Scientist: The target is a DUF3168 domain-containing protein, with this sequence: MNEDNIYALLSPLAEGRVYPYVAPLGSDGKPSVSPPWIIFSIVDDVSADVLCGQAESRVSVQVDVYATTITESRSLRDLALASLKQLNPTEVVKIPGYEPDYRLYRATLDFKVTP

The starting binder is this nanobody, with each chain numbered sequentially: QVQLQESGGGLVQAGGSLRLSCAASERTDSLVAMGWFRQAPGREREFLAQIVLHGDRIYYAESVKDRTTISRDNAKNTVYLEMNNLNADDTGIYFCAAISLEQRPFHLEPKYWGQGTQVTVSS

Colleague: Every structure and outcome here is a computed prediction, and nothing is measured in a lab.

Scientist: The first round swaps Pro110His in the binder's CDR3 loop, where proline rests against target Leu25 and Gly29. How is the thermodynamic favourability of binding affected?

Colleague: It is predicted to go down, so the starting design remains the current lead. Histidine only grazes Leu25, while binder Gln50 and Ile99 lose their packing against target Leu25 and Val22, respectively. Proline's compact, rigid ring probably fits this spot better.

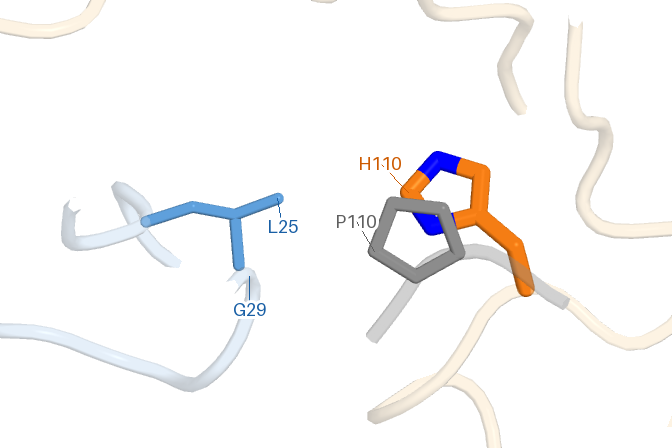
Pro110His beside target Leu25 and Gly29, with the old side chain gray, the new one orange and target residues blue. Dashes in these pictures mark polar contacts in a single prediction; the text follows the consensus of the predictions, so the two can differ.

Scientist: Binder Leu108, also in CDR3, lies against target Tyr66, Glu99 and Tyr102. Does Leu108Met weaken binding?

Colleague: Yes, predicted binding falls sharply. Methionine keeps both tyrosines and reaches target Pro31 and Trp37 but loses Glu99, while binder Leu101 picks up target Val43. The branched shape of leucine may suit this surface better than a flexible chain, despite the new contacts.

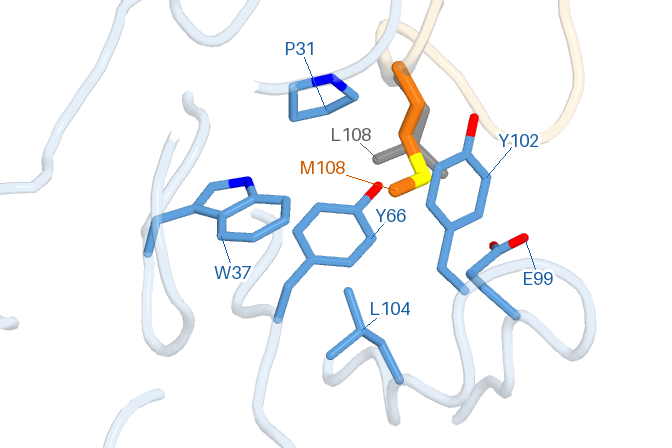
Leu108Met among target Pro31, Trp37, Tyr66, Glu99, Tyr102 and Leu104.

Scientist: Pro110Leu returns to the proline touching target Leu25 and Gly29. Is this a worse binder than the current lead?

Colleague: Yes, it is predicted to bind far worse. No reliable bound arrangement emerges, so there are no new contacts to read. Hydrophobicity alone apparently cannot replace the ring.

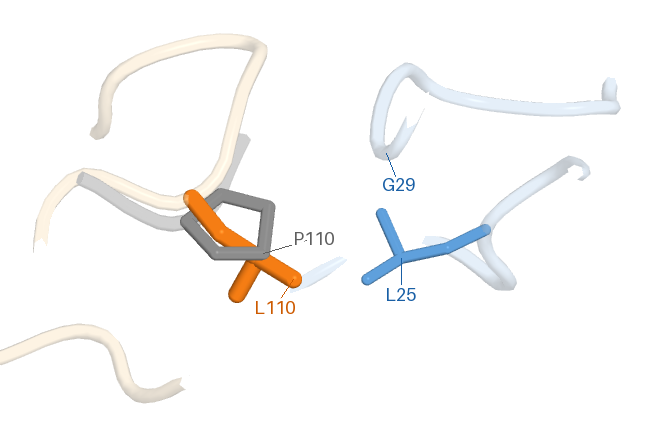
Pro110Leu with target Leu25 and Gly29.

Scientist: Binder Arg104 in CDR3 has no consistent contact with the target. What does Arg104Ile do to the favourability of binding?

Colleague: It goes up in the prediction, and this design becomes the current lead. Isoleucine brushes target Tyr21, Ser41 and Gln62. In the binder's framework, Arg45 gains packing and a backbone-to-backbone hydrogen bond with target Asp28, although Glu44 now sits near that same negative charge. A smaller, uncharged side chain may let the whole nanobody settle more closely.

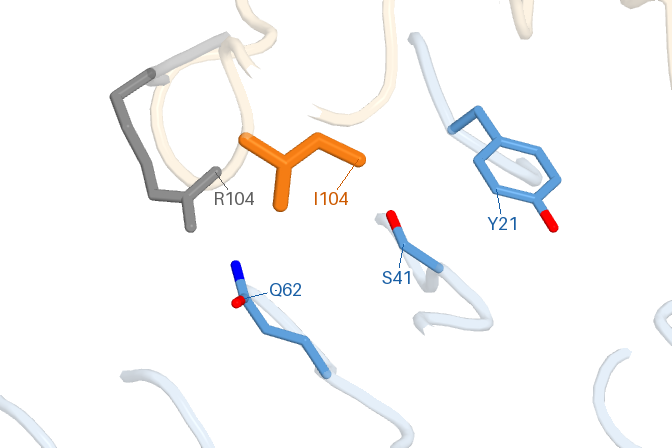
Arg104Ile near target Tyr21, Ser41 and Gln62, with the old binder overlaid on the new pose.

Scientist: With Ile104 carried forward, binder Arg57 in CDR2 leans on target Tyr7 and Pro20. Does Arg57Leu weaken binding?

Colleague: No, predicted binding looks unaffected, and the current lead keeps arginine. Leucine holds on to Pro20 but loses Tyr7, which suggests that neither that contact nor the positive charge is essential.

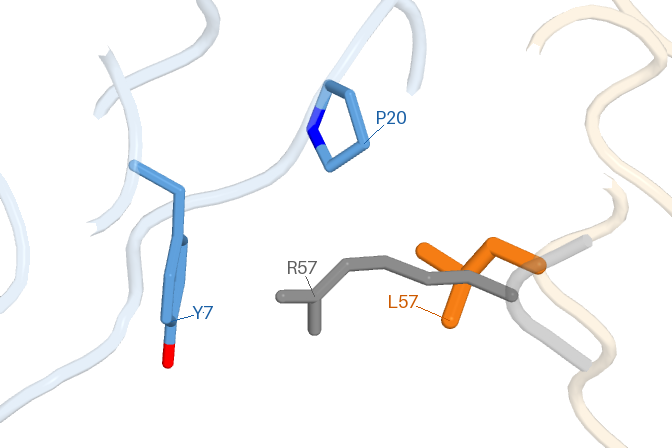
Arg57Leu with target Tyr7 and Pro20.

Scientist: Pro110Ser puts a small polar residue where the CDR3 proline meets target Leu25 and Gly29. Does it bind worse than the current lead?

Colleague: Yes, it is expected to bind far worse, and the binder cannot be placed with confidence. With histidine, leucine and serine all falling short, the likely requirement is proline's own shape or its restraint on the backbone.

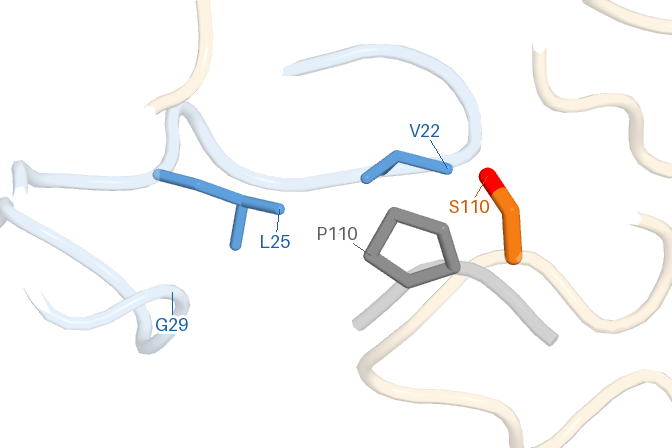
Pro110Ser with target Val22, Leu25 and Gly29.

Scientist: Binder Gln50 in CDR2 touches target Pro24 and hydrogen bonds to the backbone of target Leu25. How does Gln50Lys affect the favourability of binding?

Colleague: It drops steeply in the prediction, leaving no trustworthy picture of the complex. Glutamine's neutral amide can both donate and accept hydrogen bonds, whereas lysine probably brings a charge into a place with nothing to balance it.

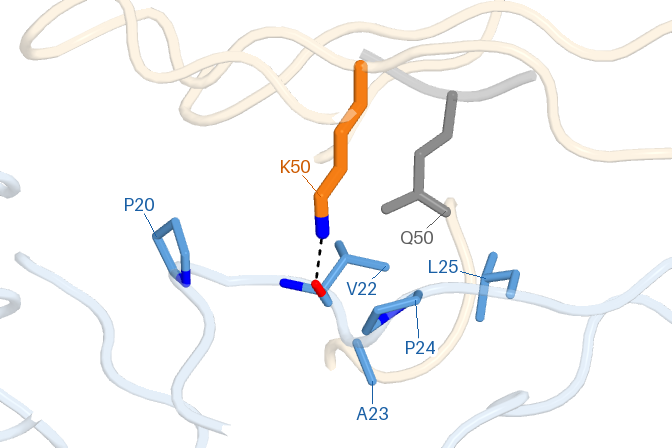
Gln50Lys beside target Pro20, Val22, Ala23, Pro24 and Leu25.

Scientist: Binder Phe106 in CDR3 only skims target Glu99. Does Phe106Leu weaken binding?

Colleague: No, modelled binding is about the same, so the current lead stands. Leucine finds no lasting contact. Binder Leu101 gains target Val43, while binder His107 loses a hydrogen bond to target Asp64. The aromatic ring seems dispensable.

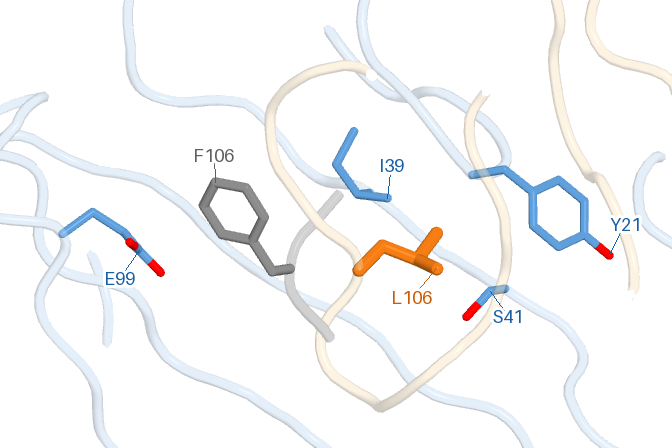
Phe106Leu with target Tyr21, Ile39, Ser41 and Glu99.

Scientist: Glu109Asp shortens a CDR3 side chain that hydrogen bonds to target Tyr102. Is the result a worse binder than the current lead?

Colleague: Yes, it is predicted to bind much worse. Aspartate keeps that hydrogen bond, but binder Arg45 loses its hold on target Asp28, and binder Glu44 no longer sits near it. Perhaps making the bond with a shorter side chain shifts the binder and pulls its framework away.

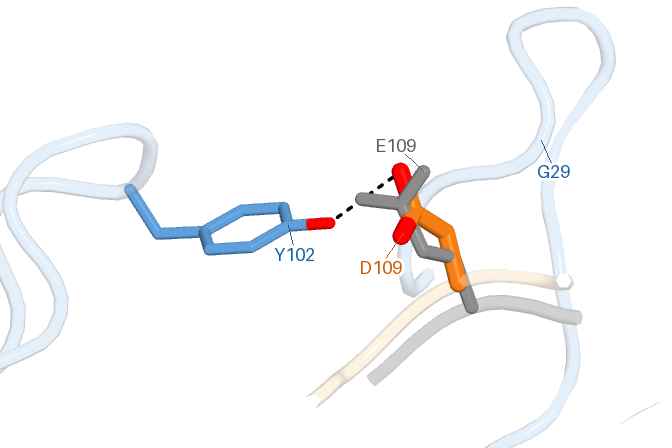
Glu109Asp with target Gly29 and Tyr102.

Scientist: Binder Gly55 in CDR2 makes no regular contact with the target. How does the favourability of binding respond to Gly55Ile?

Colleague: It is predicted to rise, so Ile55 joins Ile104 in the current lead. The new side chain nestles against target Glu3, Pro20 and Tyr21. Target Asp28 gains another backbone hydrogen bond with binder Arg45 and packing from binder Trp113, while binder Arg57 and Leu108 let go of target Tyr7 and Pro31, respectively. Covering the proline and tyrosine rings with a hydrophobic group plausibly outweighs those losses.

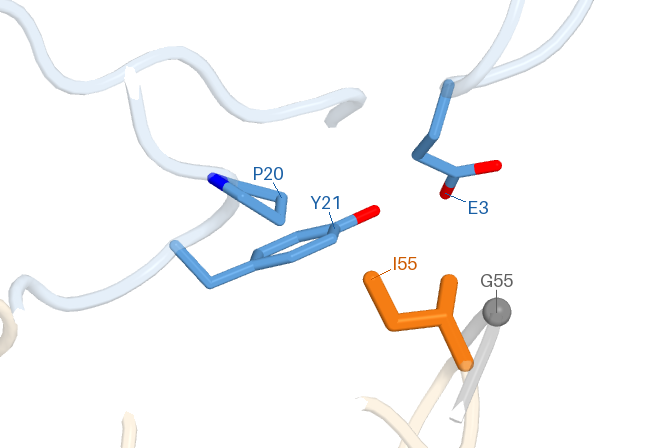
Gly55Ile with target Glu3, Pro20 and Tyr21.

Scientist: Binder Ile99 in CDR3 sits against target Val22. Does Ile99Arg weaken binding?

Colleague: Yes, the computed loss is large. Arginine still meets Val22, and binder Phe47 gains a backbone hydrogen bond with target Ser27. However, binder Phe37 leaves target Leu25, and binder Glu44 parts from target Ser27 and Asp28. A long, charged side chain probably disturbs this hydrophobic patch.

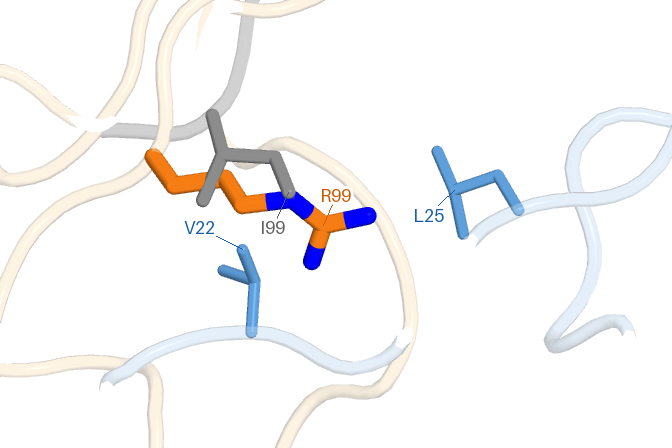
Ile99Arg with target Val22 and Leu25.

Scientist: Ile99Pro replaces the same isoleucine on target Val22. Is this binder worse than the current lead?

Colleague: Yes, its predicted binding is far worse, with no dependable placement on the target. Proline is nonpolar, but it may distort the base of the loop. Together, the two swaps suggest a need for a hydrophobic side chain on an ordinary backbone.

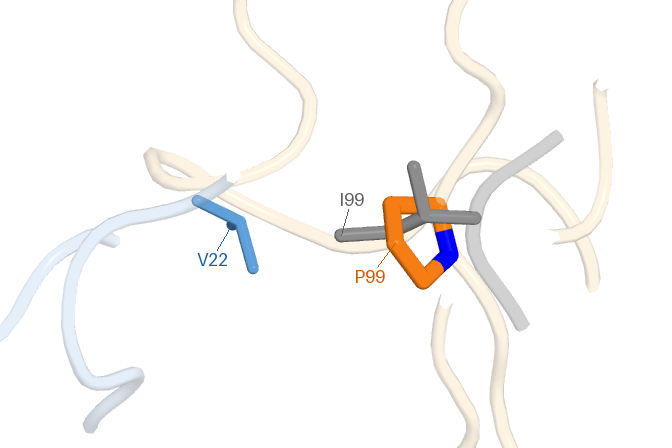
Ile99Pro near target Val22, with the variant overlaid on the earlier design's pose.

Scientist: Binder Gln103 in CDR3 has no stable partner on the target. How is the favourability of binding affected by Gln103Gly?

Colleague: It is computed to go down. Glycine has no partner either, so the contacts don't explain the result. Extra flexibility in the loop is one possibility.

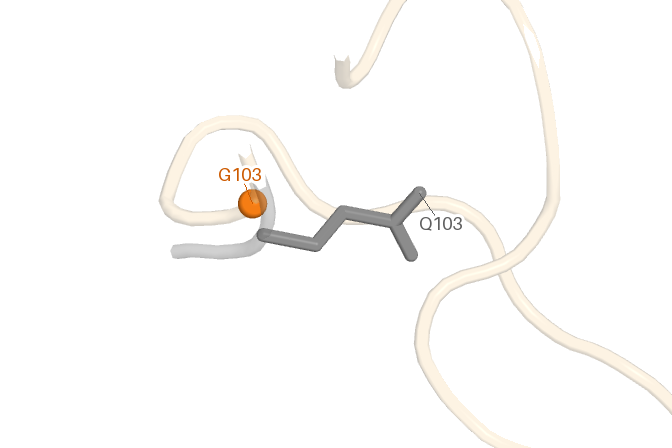
Gln103Gly, with no target residue close enough to be drawn.

Scientist: Nearby, binder Pro105 lightly touches target Glu99. Does Pro105Gly weaken binding?

Colleague: Yes, it is predicted to. Glycine makes glancing contact with target Gln62 and Asp64, and binder Leu108 regains target Pro31. But binder His107 loses its packing against target Ile39 and Asp64, along with its hydrogen bond to the latter. Proline may brace the loop so that His107 stays in place.

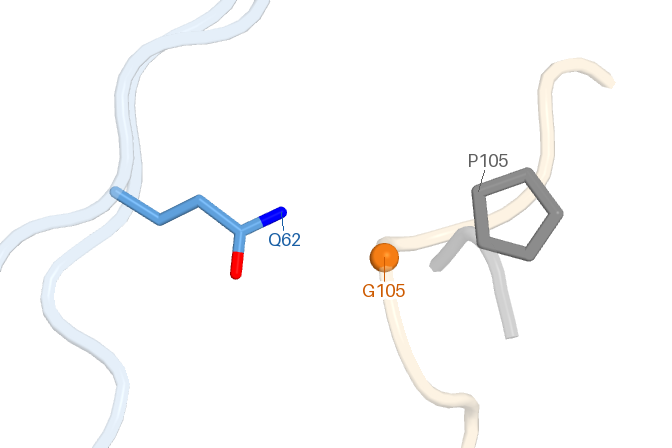
Pro105Gly near target Gln62, with the old binder overlaid on the new pose.

Scientist: In the current lead, binder Phe106 now brushes target Tyr21 and Ser41. Is the nanobody a worse binder after Phe106Thr?

Colleague: Yes, it is expected to bind worse. Threonine grazes target Glu99 and Arg106, and binder Leu108 picks up target Pro31, while binder His107 loses both packing and hydrogen bonding with target Asp64. Phe106Leu also loses that bond without a clear cost, albeit in an earlier lead, so the bond alone is an unlikely explanation. The loop may prefer a larger hydrophobic residue here.

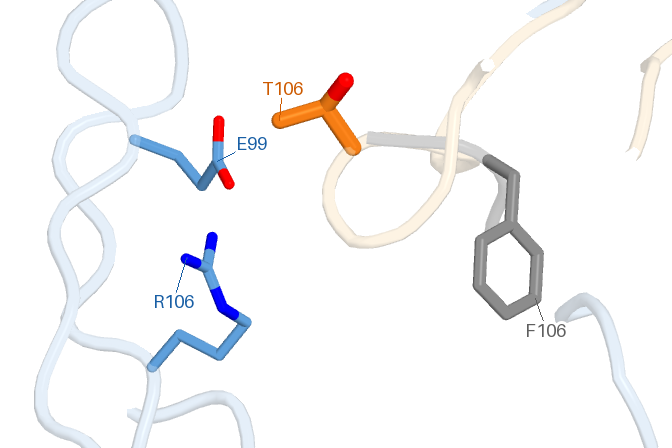
Phe106Thr near target Glu99 and Arg106, with the old binder overlaid on the new pose.

Scientist: Binder Ala33 in CDR1 just reaches target Val22. What happens to the favourability of binding with Ala33Arg?

Colleague: It falls a long way in the prediction, and no convincing complex emerges. There is probably too little room for a bulky, charged residue beside that valine.

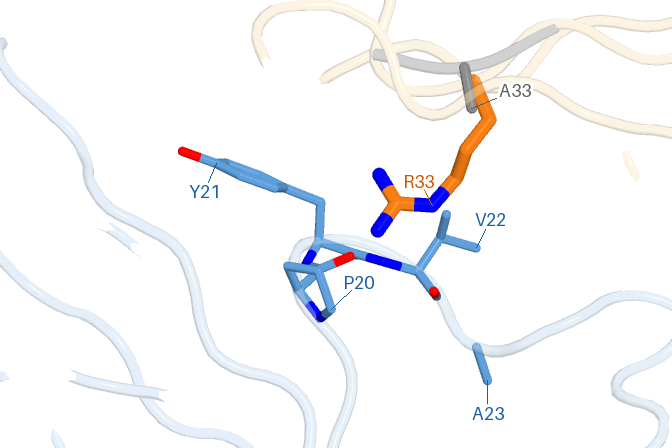
Ala33Arg near target Pro20, Tyr21, Val22 and Ala23, with the variant overlaid on the earlier design's pose.

Scientist: Which design comes out best overall?

Colleague: The one carrying Arg104Ile and Gly55Ile. It is predicted to bind far better than the starting nanobody, with a confidently modelled interface. Its sequence is: QVQLQESGGGLVQAGGSLRLSCAASERTDSLVAMGWFRQAPGREREFLAQIVLHIDRIYYAESVKDRTTISRDNAKNTVYLEMNNLNADDTGIYFCAAISLEQIPFHLEPKYWGQGTQVTVSS

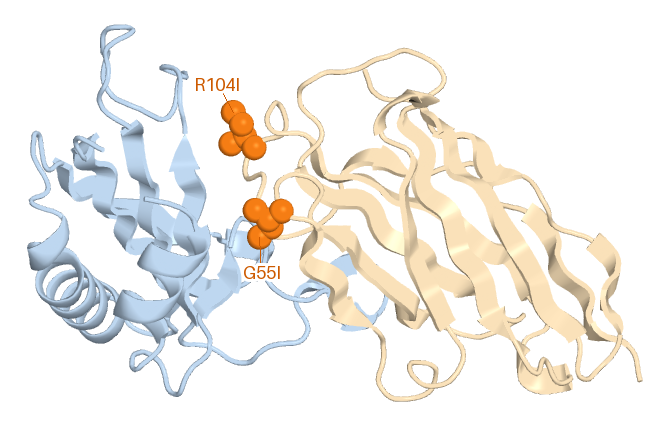
The whole final complex, with the target pale blue, the binder pale orange and the side chains from Arg104Ile and Gly55Ile as orange spheres.

Scientist: So what does this target want from a binder?

Colleague: The predictions favour hydrophobic and aromatic cover along the target's stretch from Pro20 to Leu25. Binder Val32, Val52, His54 and Ile55 gather around target Tyr21, binder Ile99 meets target Val22, and binder Phe37, Phe47 and Pro110 surround target Leu25. A neutral amide at binder position 50 hydrogen bonds to the backbone of that stretch.

Elsewhere, they favour binder His107 against target Asp64 and Tyr66, branched Leu108 against target Tyr66 and Tyr102, and the full length of Glu109, which reaches target Lys30 and Tyr102. Framework Arg45 and Trp113 engage target Asp28, though no swap tests them directly. Isoleucine is preferred to the starting residues at binder positions 55 and 104, while 57 and 106 tolerate leucine.

On the binder, the predictions argue against long, positive side chains at 33, 50 and 99, proline at 99, glycine at 103 or 105, threonine at 106, and replacing Pro110. Even the conservative swaps at 108 and 109 carry a large predicted cost, so shape and reach appear to matter there as much as chemical class.